The target is the bacterial addiction module toxin RelE.

Target sequence: MRVFVNKQFRRFSNENAISDDSLCKAVHEISIGLIHANLGGGIYKQRIARKGQGKSGGFRTIIFFKAHKTAFFILGFAKNAQDNLERNEVAGLKDLAGRMLSYDEKIIAIAVKDGALEEISCEQDVS

Starting minibinder: EDEDLEILRRLLKIILEAYKSNPSGFRRLFAVFADFFKIVEALTDDSEEVREFRRLYDELKRRQ

Backbone model:
Amino acid sequence: MRVFVNKQFRRFSNENAISDDSLCKAVHEISIGLIHANLGGGIYKQRIARKGQGKSGGFRTIIFFKAHKTAFFILGFAKNAQDNLERNEVAGLKDLAGRMLSYDEKIIAIAVKDGALEEISCEQDVS
Amino acid sequence: EDEDLEILRRLLKIILEAYKSNPSGFRRLFAVFADFFKIVEALTDDSEEVREFRRLYDELKRRQ
């Protein structure tokens, strides 16, 4: 399972002190069926707890996910930010998810080399 | 390639519709468009259509 962030999401995660381990946990939760919201088309909205926070109210993220293949972190919502997506926003994201989740390894490698995507290392434990 | 450009065109239509009626939607969709456009630029040879997307990206960025 390969996990990627785009440039805007990396900036969001850095600004909010979200670790790569927290991102990997969110992908793992989807993979084992602990889904916070399924928007359809491979699009999930998942919570990411702040490290050192004992309570709910962490960040919400939009993840494009295809089991046994890839996950892409696309959008983050600041704490207290409105995170409801309108119908046309979801439609546009579904178009994008359909394309990005279909990318083969050659396309992904080009995007990573160019810096448009960044791969993160997640501890592998699926078998 | 042609699929990537077609998706950019559809996203752009949605962004322009959100510009005046949904400011938070505009900002979210623009961020998504910007990131996807970087991927498309990495995959696509320079062309008039790619340059036109670049000009529009720059214009929309100023309106943020």

Every structure and outcome here is a computational prediction, and none comes from an assay.

Does F36K make this a better binder? The binder's Phe36 rests against RelE's Leu96.

Prediction: No, a far worse one. The complex has no dependable model, probably because a charged lysine is a poor partner for leucine.

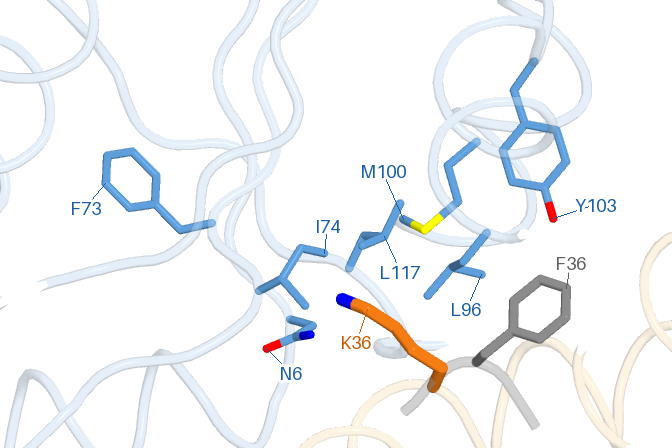
F36K overlaid on the earlier pose near Leu96, with the old side chain gray, the new one orange and target residues blue. Only one of the repeated predictions is pictured each time, with dashes for its possible hydrogen bonds; some don't hold up in repeat predictions, and the text doesn't count them.

Does E1D+I7M+L11K sacrifice binding strength? Glu1 grazes RelE's Arg99, Ile7 lies against its Asp95 and Arg99, and Leu11 meets its Gly92.

Prediction: Yes, a great deal, and the binder's placement becomes uncertain. Lysine in a hydrophobic position is a suspect, though the swaps cannot be separated.

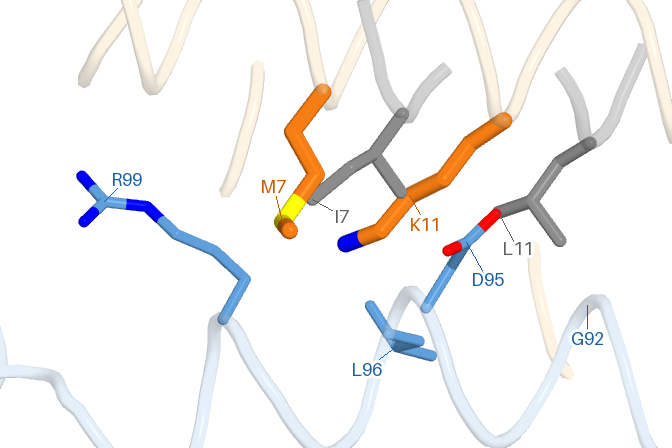
I7M and L11K overlaid on the earlier pose near target Gly92, Asp95 and Arg99.

Consider R10I+A18N+G25A. Does it raise, lower or preserve binding? Arg10 forms a salt bridge with RelE's Asp95, Ala18 has no steady partner, and Gly25 brushes RelE's Glu89.

Prediction: It raises it, and this becomes the working design. Ile10 lies against Asp95, Asn18 grazes the target's Asn88, and Ala25 settles against Glu89. Better packing and a steadier helix may outweigh the lost salt bridge, but no swap earns the credit alone.

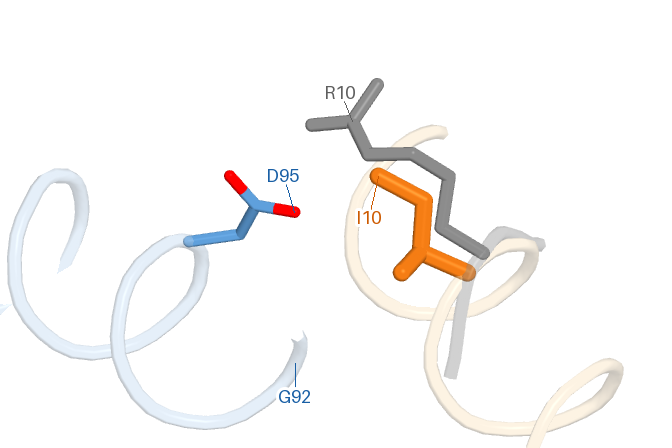
R10I beside target Gly92 and Asp95.

In which direction does D35E push binding? Asp35 hydrogen-bonds to RelE's Asn6 and the backbone of its Gln8.

Prediction: Upward, so the swap is kept. Glu35 gives up the Asn6 bond but bonds to the backbones of the target's Lys7 and Gln8, and to the Gln8 side chain. Longer reach may explain its edge over aspartate.

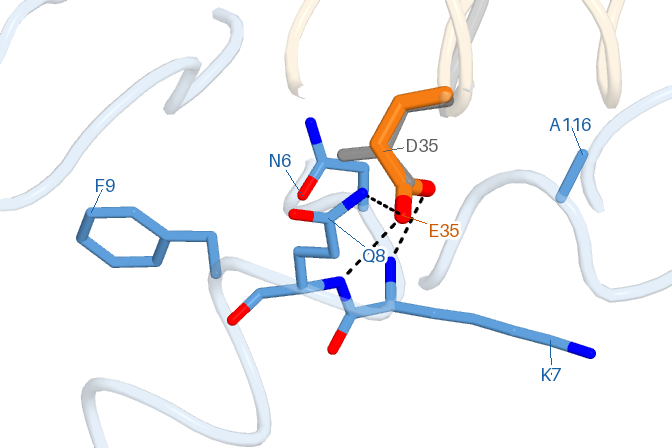
D35E beside target Asn6, Lys7 and Gln8.

Is the binder better with I14M+R28K+A31K? Ile14 touches RelE's Asn88, and Ala31 has a backbone hydrogen bond with its Gln8. Arg28 lies against the target's Phe77 and Leu85, bonds to its Asn84 backbone and pairs with its Glu89.

Prediction: No, much worse. Met14 shifts to the target's Glu89 and Gly92, Lys31 meets its Leu75, and Lys28 retains arginine's partners. The binder's Leu11 and Ala25 lose their packing and Glu35 its bond to the Gln8 side chain, suggesting a disturbed fit.

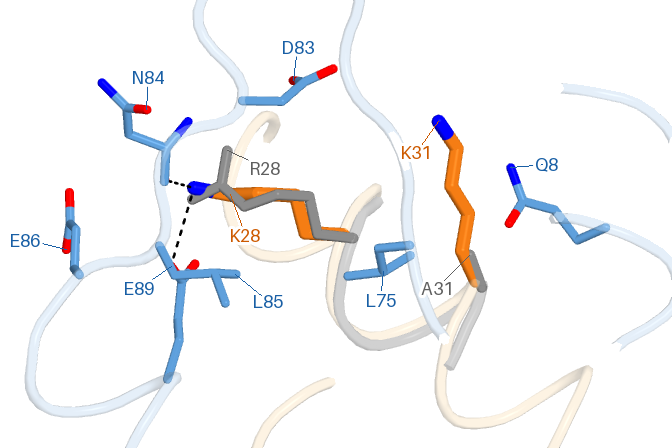
R28K and A31K near target Gln8, Leu75 and Glu89.

Does D4Y+R28H+A42N cost binding strength? Asp4 forms a salt bridge with RelE's Arg99 and a hydrogen bond with its Tyr103. Arg28 pairs with the target's Glu89, and Ala42 touches its Asp114.

Prediction: Yes, heavily. No reliable arrangement emerges, perhaps because the mutant gives up charge pairs on both helices.

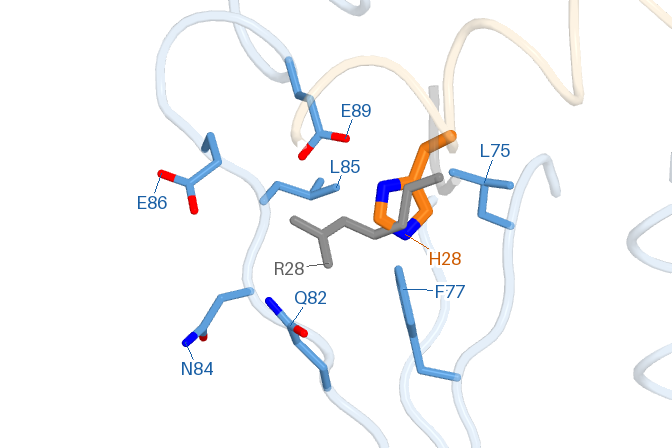
R28H near target Phe77, Leu85 and Glu89.

Take N18G. Does binding rise, fall or hold? Asn18 only skims RelE's Asn88.

Prediction: It falls sharply, leaving the docking unresolved. So faint a contact hardly explains this; glycine may instead loosen the binder's first helix.

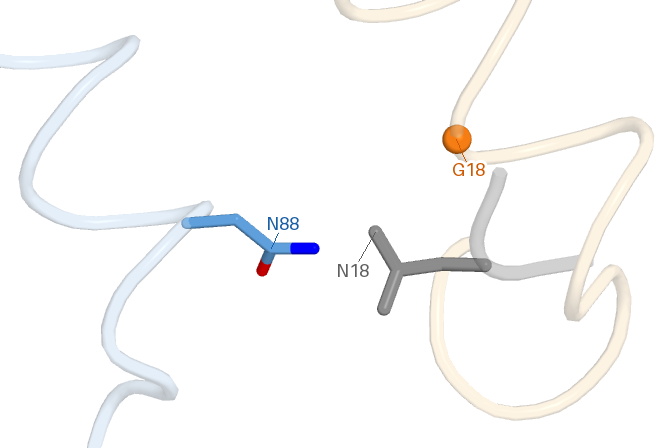
N18G overlaid on the earlier pose beside target Asn88.

Which way does I39P move binding? Ile39 nestles against RelE's Tyr103 and Leu117.

Prediction: Steeply downward, with no trustworthy complex. Proline lacks a backbone amide hydrogen, so it likely disrupts the second helix while also shrinking a hydrophobic contact.

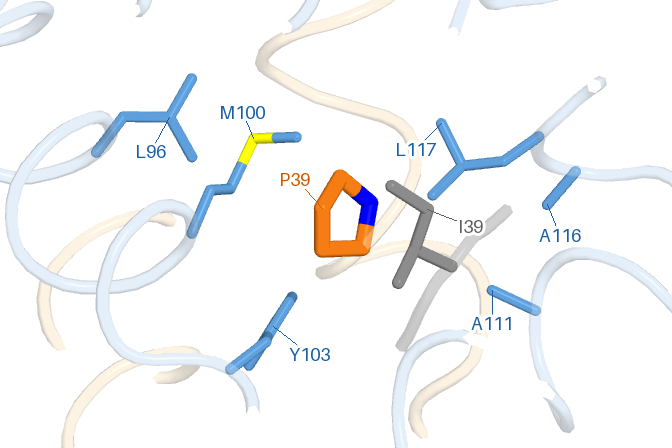
I39P overlaid on the earlier pose near target Tyr103 and Leu117.

Does D4S make a better binder? Asp4 links RelE's Arg99 and Tyr103.

Prediction: No, a much poorer one, whose position cannot be pinned down. Serine may be too short to engage both partners.

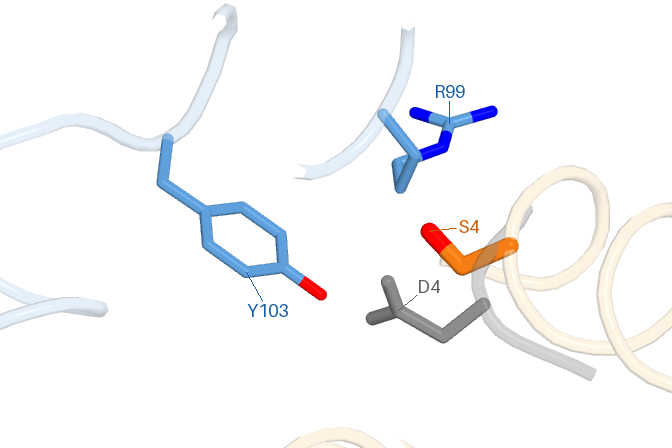
D4S beside target Arg99 and Tyr103.

Does E35I+A42V+L43E give up binding strength? Glu35 bonds to RelE's Lys7 and Gln8, Ala42 meets its Asp114, and Leu43 sits against its Ile107 and Ile110.

Prediction: Yes, by a wide margin, and no convincing complex forms. An acid facing isoleucines is a plausible cause, though either of the other swaps could contribute.

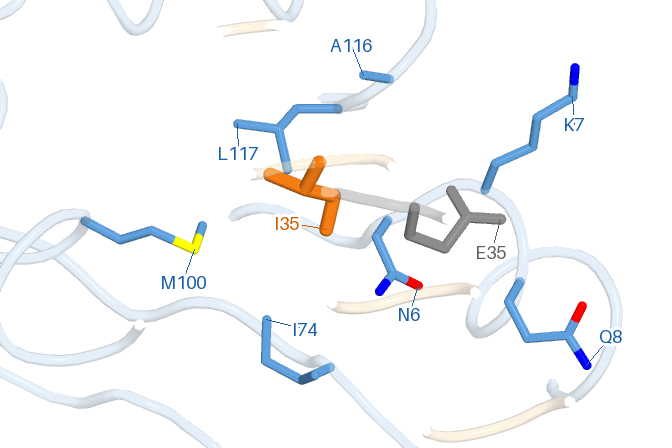
E35I near target Asn6, Lys7 and Gln8.

Consider N18K+E35I+F36N. Is binding raised, lowered or preserved? Asn18 grazes RelE's Asn88, Glu35 bonds to its Lys7 and Gln8, and Phe36 covers its Leu96 and Met100.

Prediction: Greatly lowered, with the binding mode in doubt. Losing the aromatic ring may be enough, as F36K suggests, but this mutant cannot settle that.

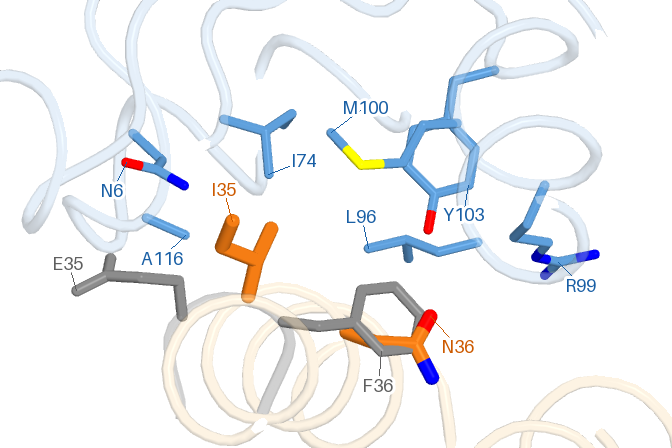
E35I and F36N near target Asn6, Leu96 and Met100.

In which direction does E3P+A31T+E35G push binding? Glu3 pairs with RelE's Arg99, Ala31 has its backbone bond with the target's Gln8, and Glu35 bonds to that residue and neighboring Lys7.

Prediction: Upward, and all three swaps join the working design. Pro3 still touches Arg99, and Thr31 fits against the target's Gln8 and Leu75. Gly35 makes only glancing contact, while Arg28 gains Leu75, Ala34 gains Gln8 and Ile39 regains the target's Ala116. Closer packing may repay the lost polar bonds, and proline is usually tolerated at the start of a helix.

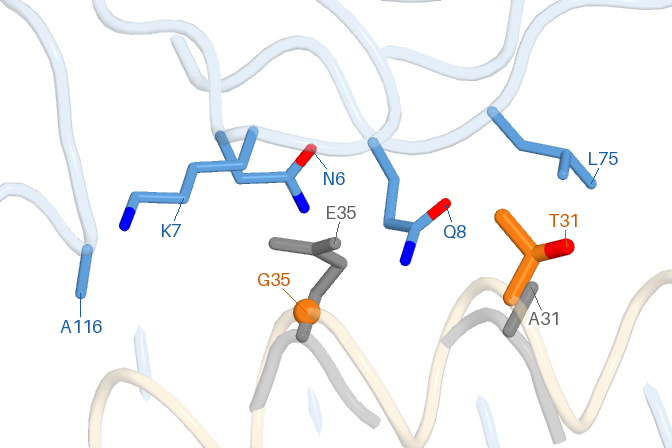
E35G and A31T near target Asn6, Gln8 and Leu75.

Does N18D+N22D+R28H improve the binder? Asn18 skims RelE's Asn88, Asn22 hydrogen-bonds to its Glu86, and Arg28 spans its Leu75, Phe77, Leu85 and Glu89.

Prediction: No, it is far worse, and the model cannot place it securely. Adding acids and removing an arginine near the target's glutamates may cause repulsion.

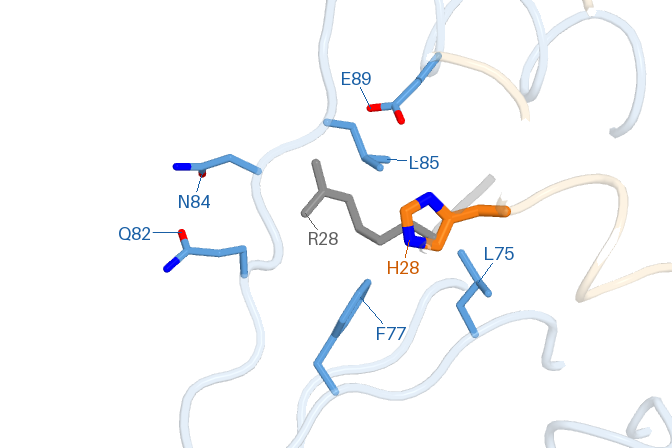
R28H near target Leu75, Phe77 and Glu89.

Does R28N sacrifice binding strength? Arg28 combines hydrophobic contact with a salt bridge to RelE's Glu89.

Prediction: Yes, strength drops. Asn28 hydrogen-bonds to Glu89 but loses the target's Leu75, Phe77 and Leu85. Both length and charge seem to matter here.

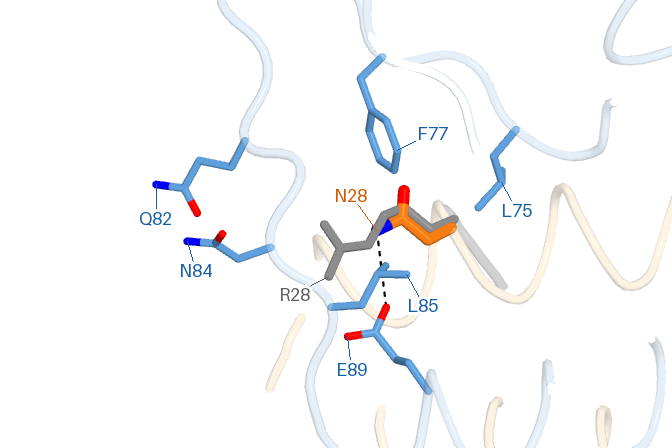
R28N near target Leu75, Leu85 and Glu89.

Take D4N+L29M+F30L. Does it raise, lower or preserve binding? Asp4 engages RelE's Arg99 and Tyr103, Leu29 touches its Glu89, and Phe30 has no lasting target contact.

Prediction: It raises it, giving a new working design. Asn4 hydrogen-bonds to both of aspartate's partners, so reach may matter more than charge. Met29 stays against Glu89, and Leu30 still lacks a partner. Lys38 picks up the target's Ala116 while Leu11 leaves its Gly92. These contacts do not reveal which swap helps.

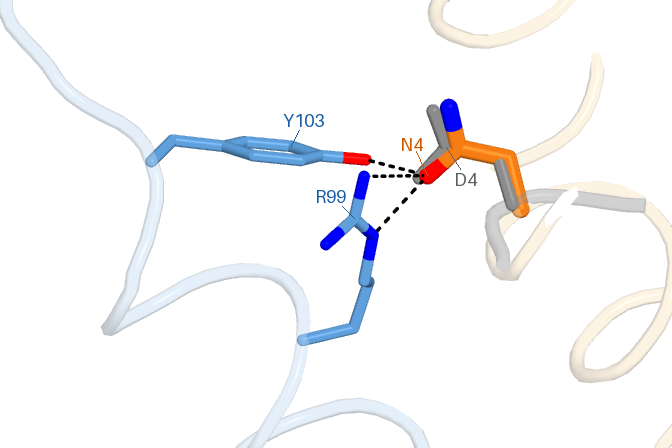
D4N beside target Arg99 and Tyr103.

Which way does K38D push binding? Lys38 leans on RelE's Ala116.

Prediction: Nowhere much, and the working design keeps its lysine. Asp38 touches the same alanine, which suggests this contact is indifferent to charge.

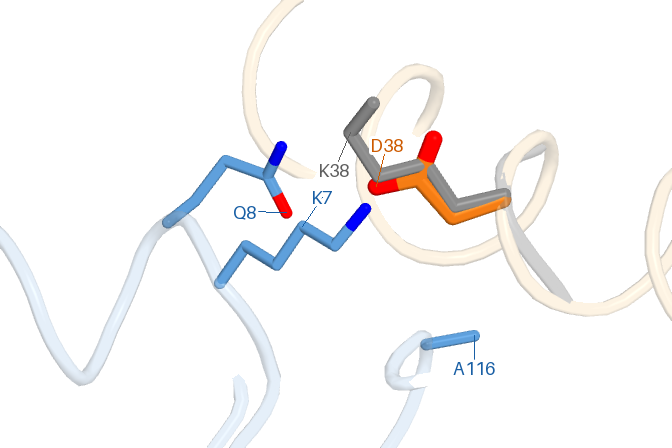
K38D near target Lys7, Gln8 and Ala116.

Does N4S+N22V+V32A make this a better binder? Asn4 bonds to RelE's Arg99 and Tyr103, Asn22 bonds to its Glu86, and Val32 tucks against its Ile74, Leu75 and Leu93.

Prediction: No, a far weaker one, without a credible docked structure. Serine at position 4 was already costly alone, and the other swaps may add to the damage by removing a hydrogen bond and hydrophobic bulk.

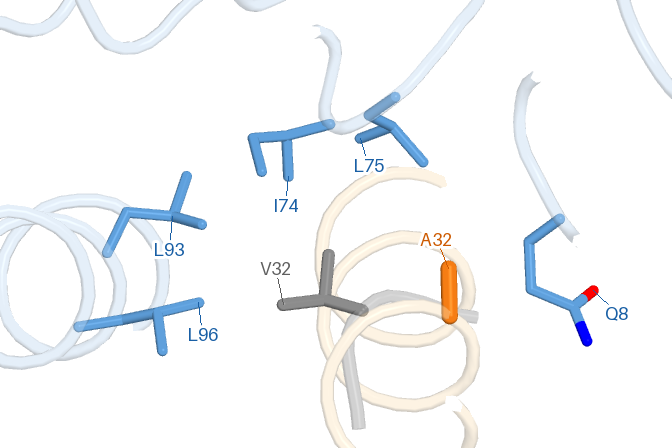
V32A overlaid on the earlier pose near target Ile74, Leu75 and Leu93.

Does R28Y cost binding strength? Arg28 lies along RelE's Leu75, Phe77 and Leu85 and pairs with its Glu89.

Prediction: Yes, it does. Tyr28 keeps Leu75 and Phe77 and bonds to the backbone of the target's Gln82, but loses Leu85 and the salt bridge. The ring apparently cannot make up for them.

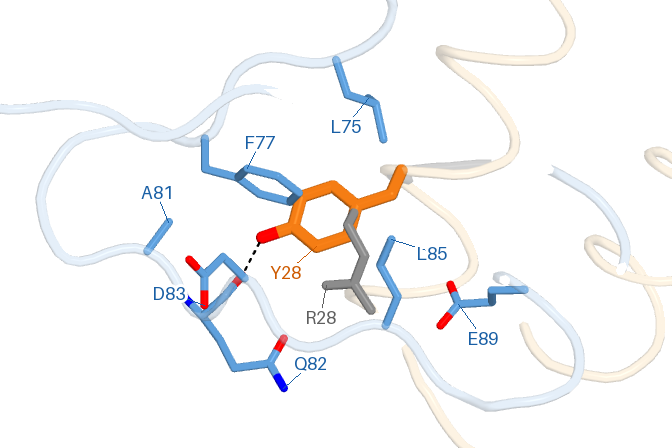
R28Y near target Phe77, Gln82 and Glu89.

The best design overall is the one completed by D4N+L29M+F30L, which also carries R10I, A18N, G25A, E3P, A31T and E35G. It is predicted to bind far better than the start, with a confidently modelled interface.

Final sequence: EDPNLEILRILLKIILENYKSNPSAFRRMLTVFAGFFKIVEALTDDSEEVREFRRLYDELKRRQ

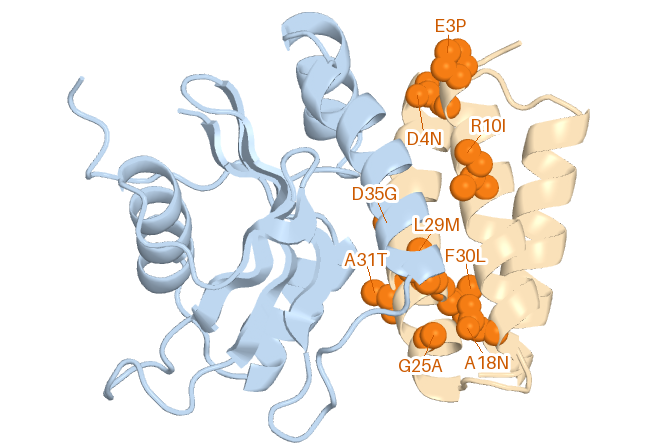
The final complex, with the target pale blue, the binder pale orange and side chains changed from the start as orange spheres.

The predictions favor a hydrophobic face on the binder's second helix: Val32 against RelE's Ile74, Leu75 and Leu93, Phe36 against its Leu96 and Met100, Ile39 against its Leu117, and Leu43 against its Ile107 and Ile110. Only positions 36 and 39 of these were tested singly.

Around that face, they favor arginine at binder position 28, long enough to cover hydrophobic residues and charged to meet the target's Glu89, and asparagine or aspartate at position 4 for its Arg99 and Tyr103. With less direct support, they favor Asn22 facing the target's Glu86 and compact residues at binder positions 25, 31 and 35, although glutamate also serves at 35. Position 38 accepts either charge.

They argue against charged or polar residues in the hydrophobic face, serine at position 4, asparagine or tyrosine at 28, glycine at 18 and proline in the middle of the second helix.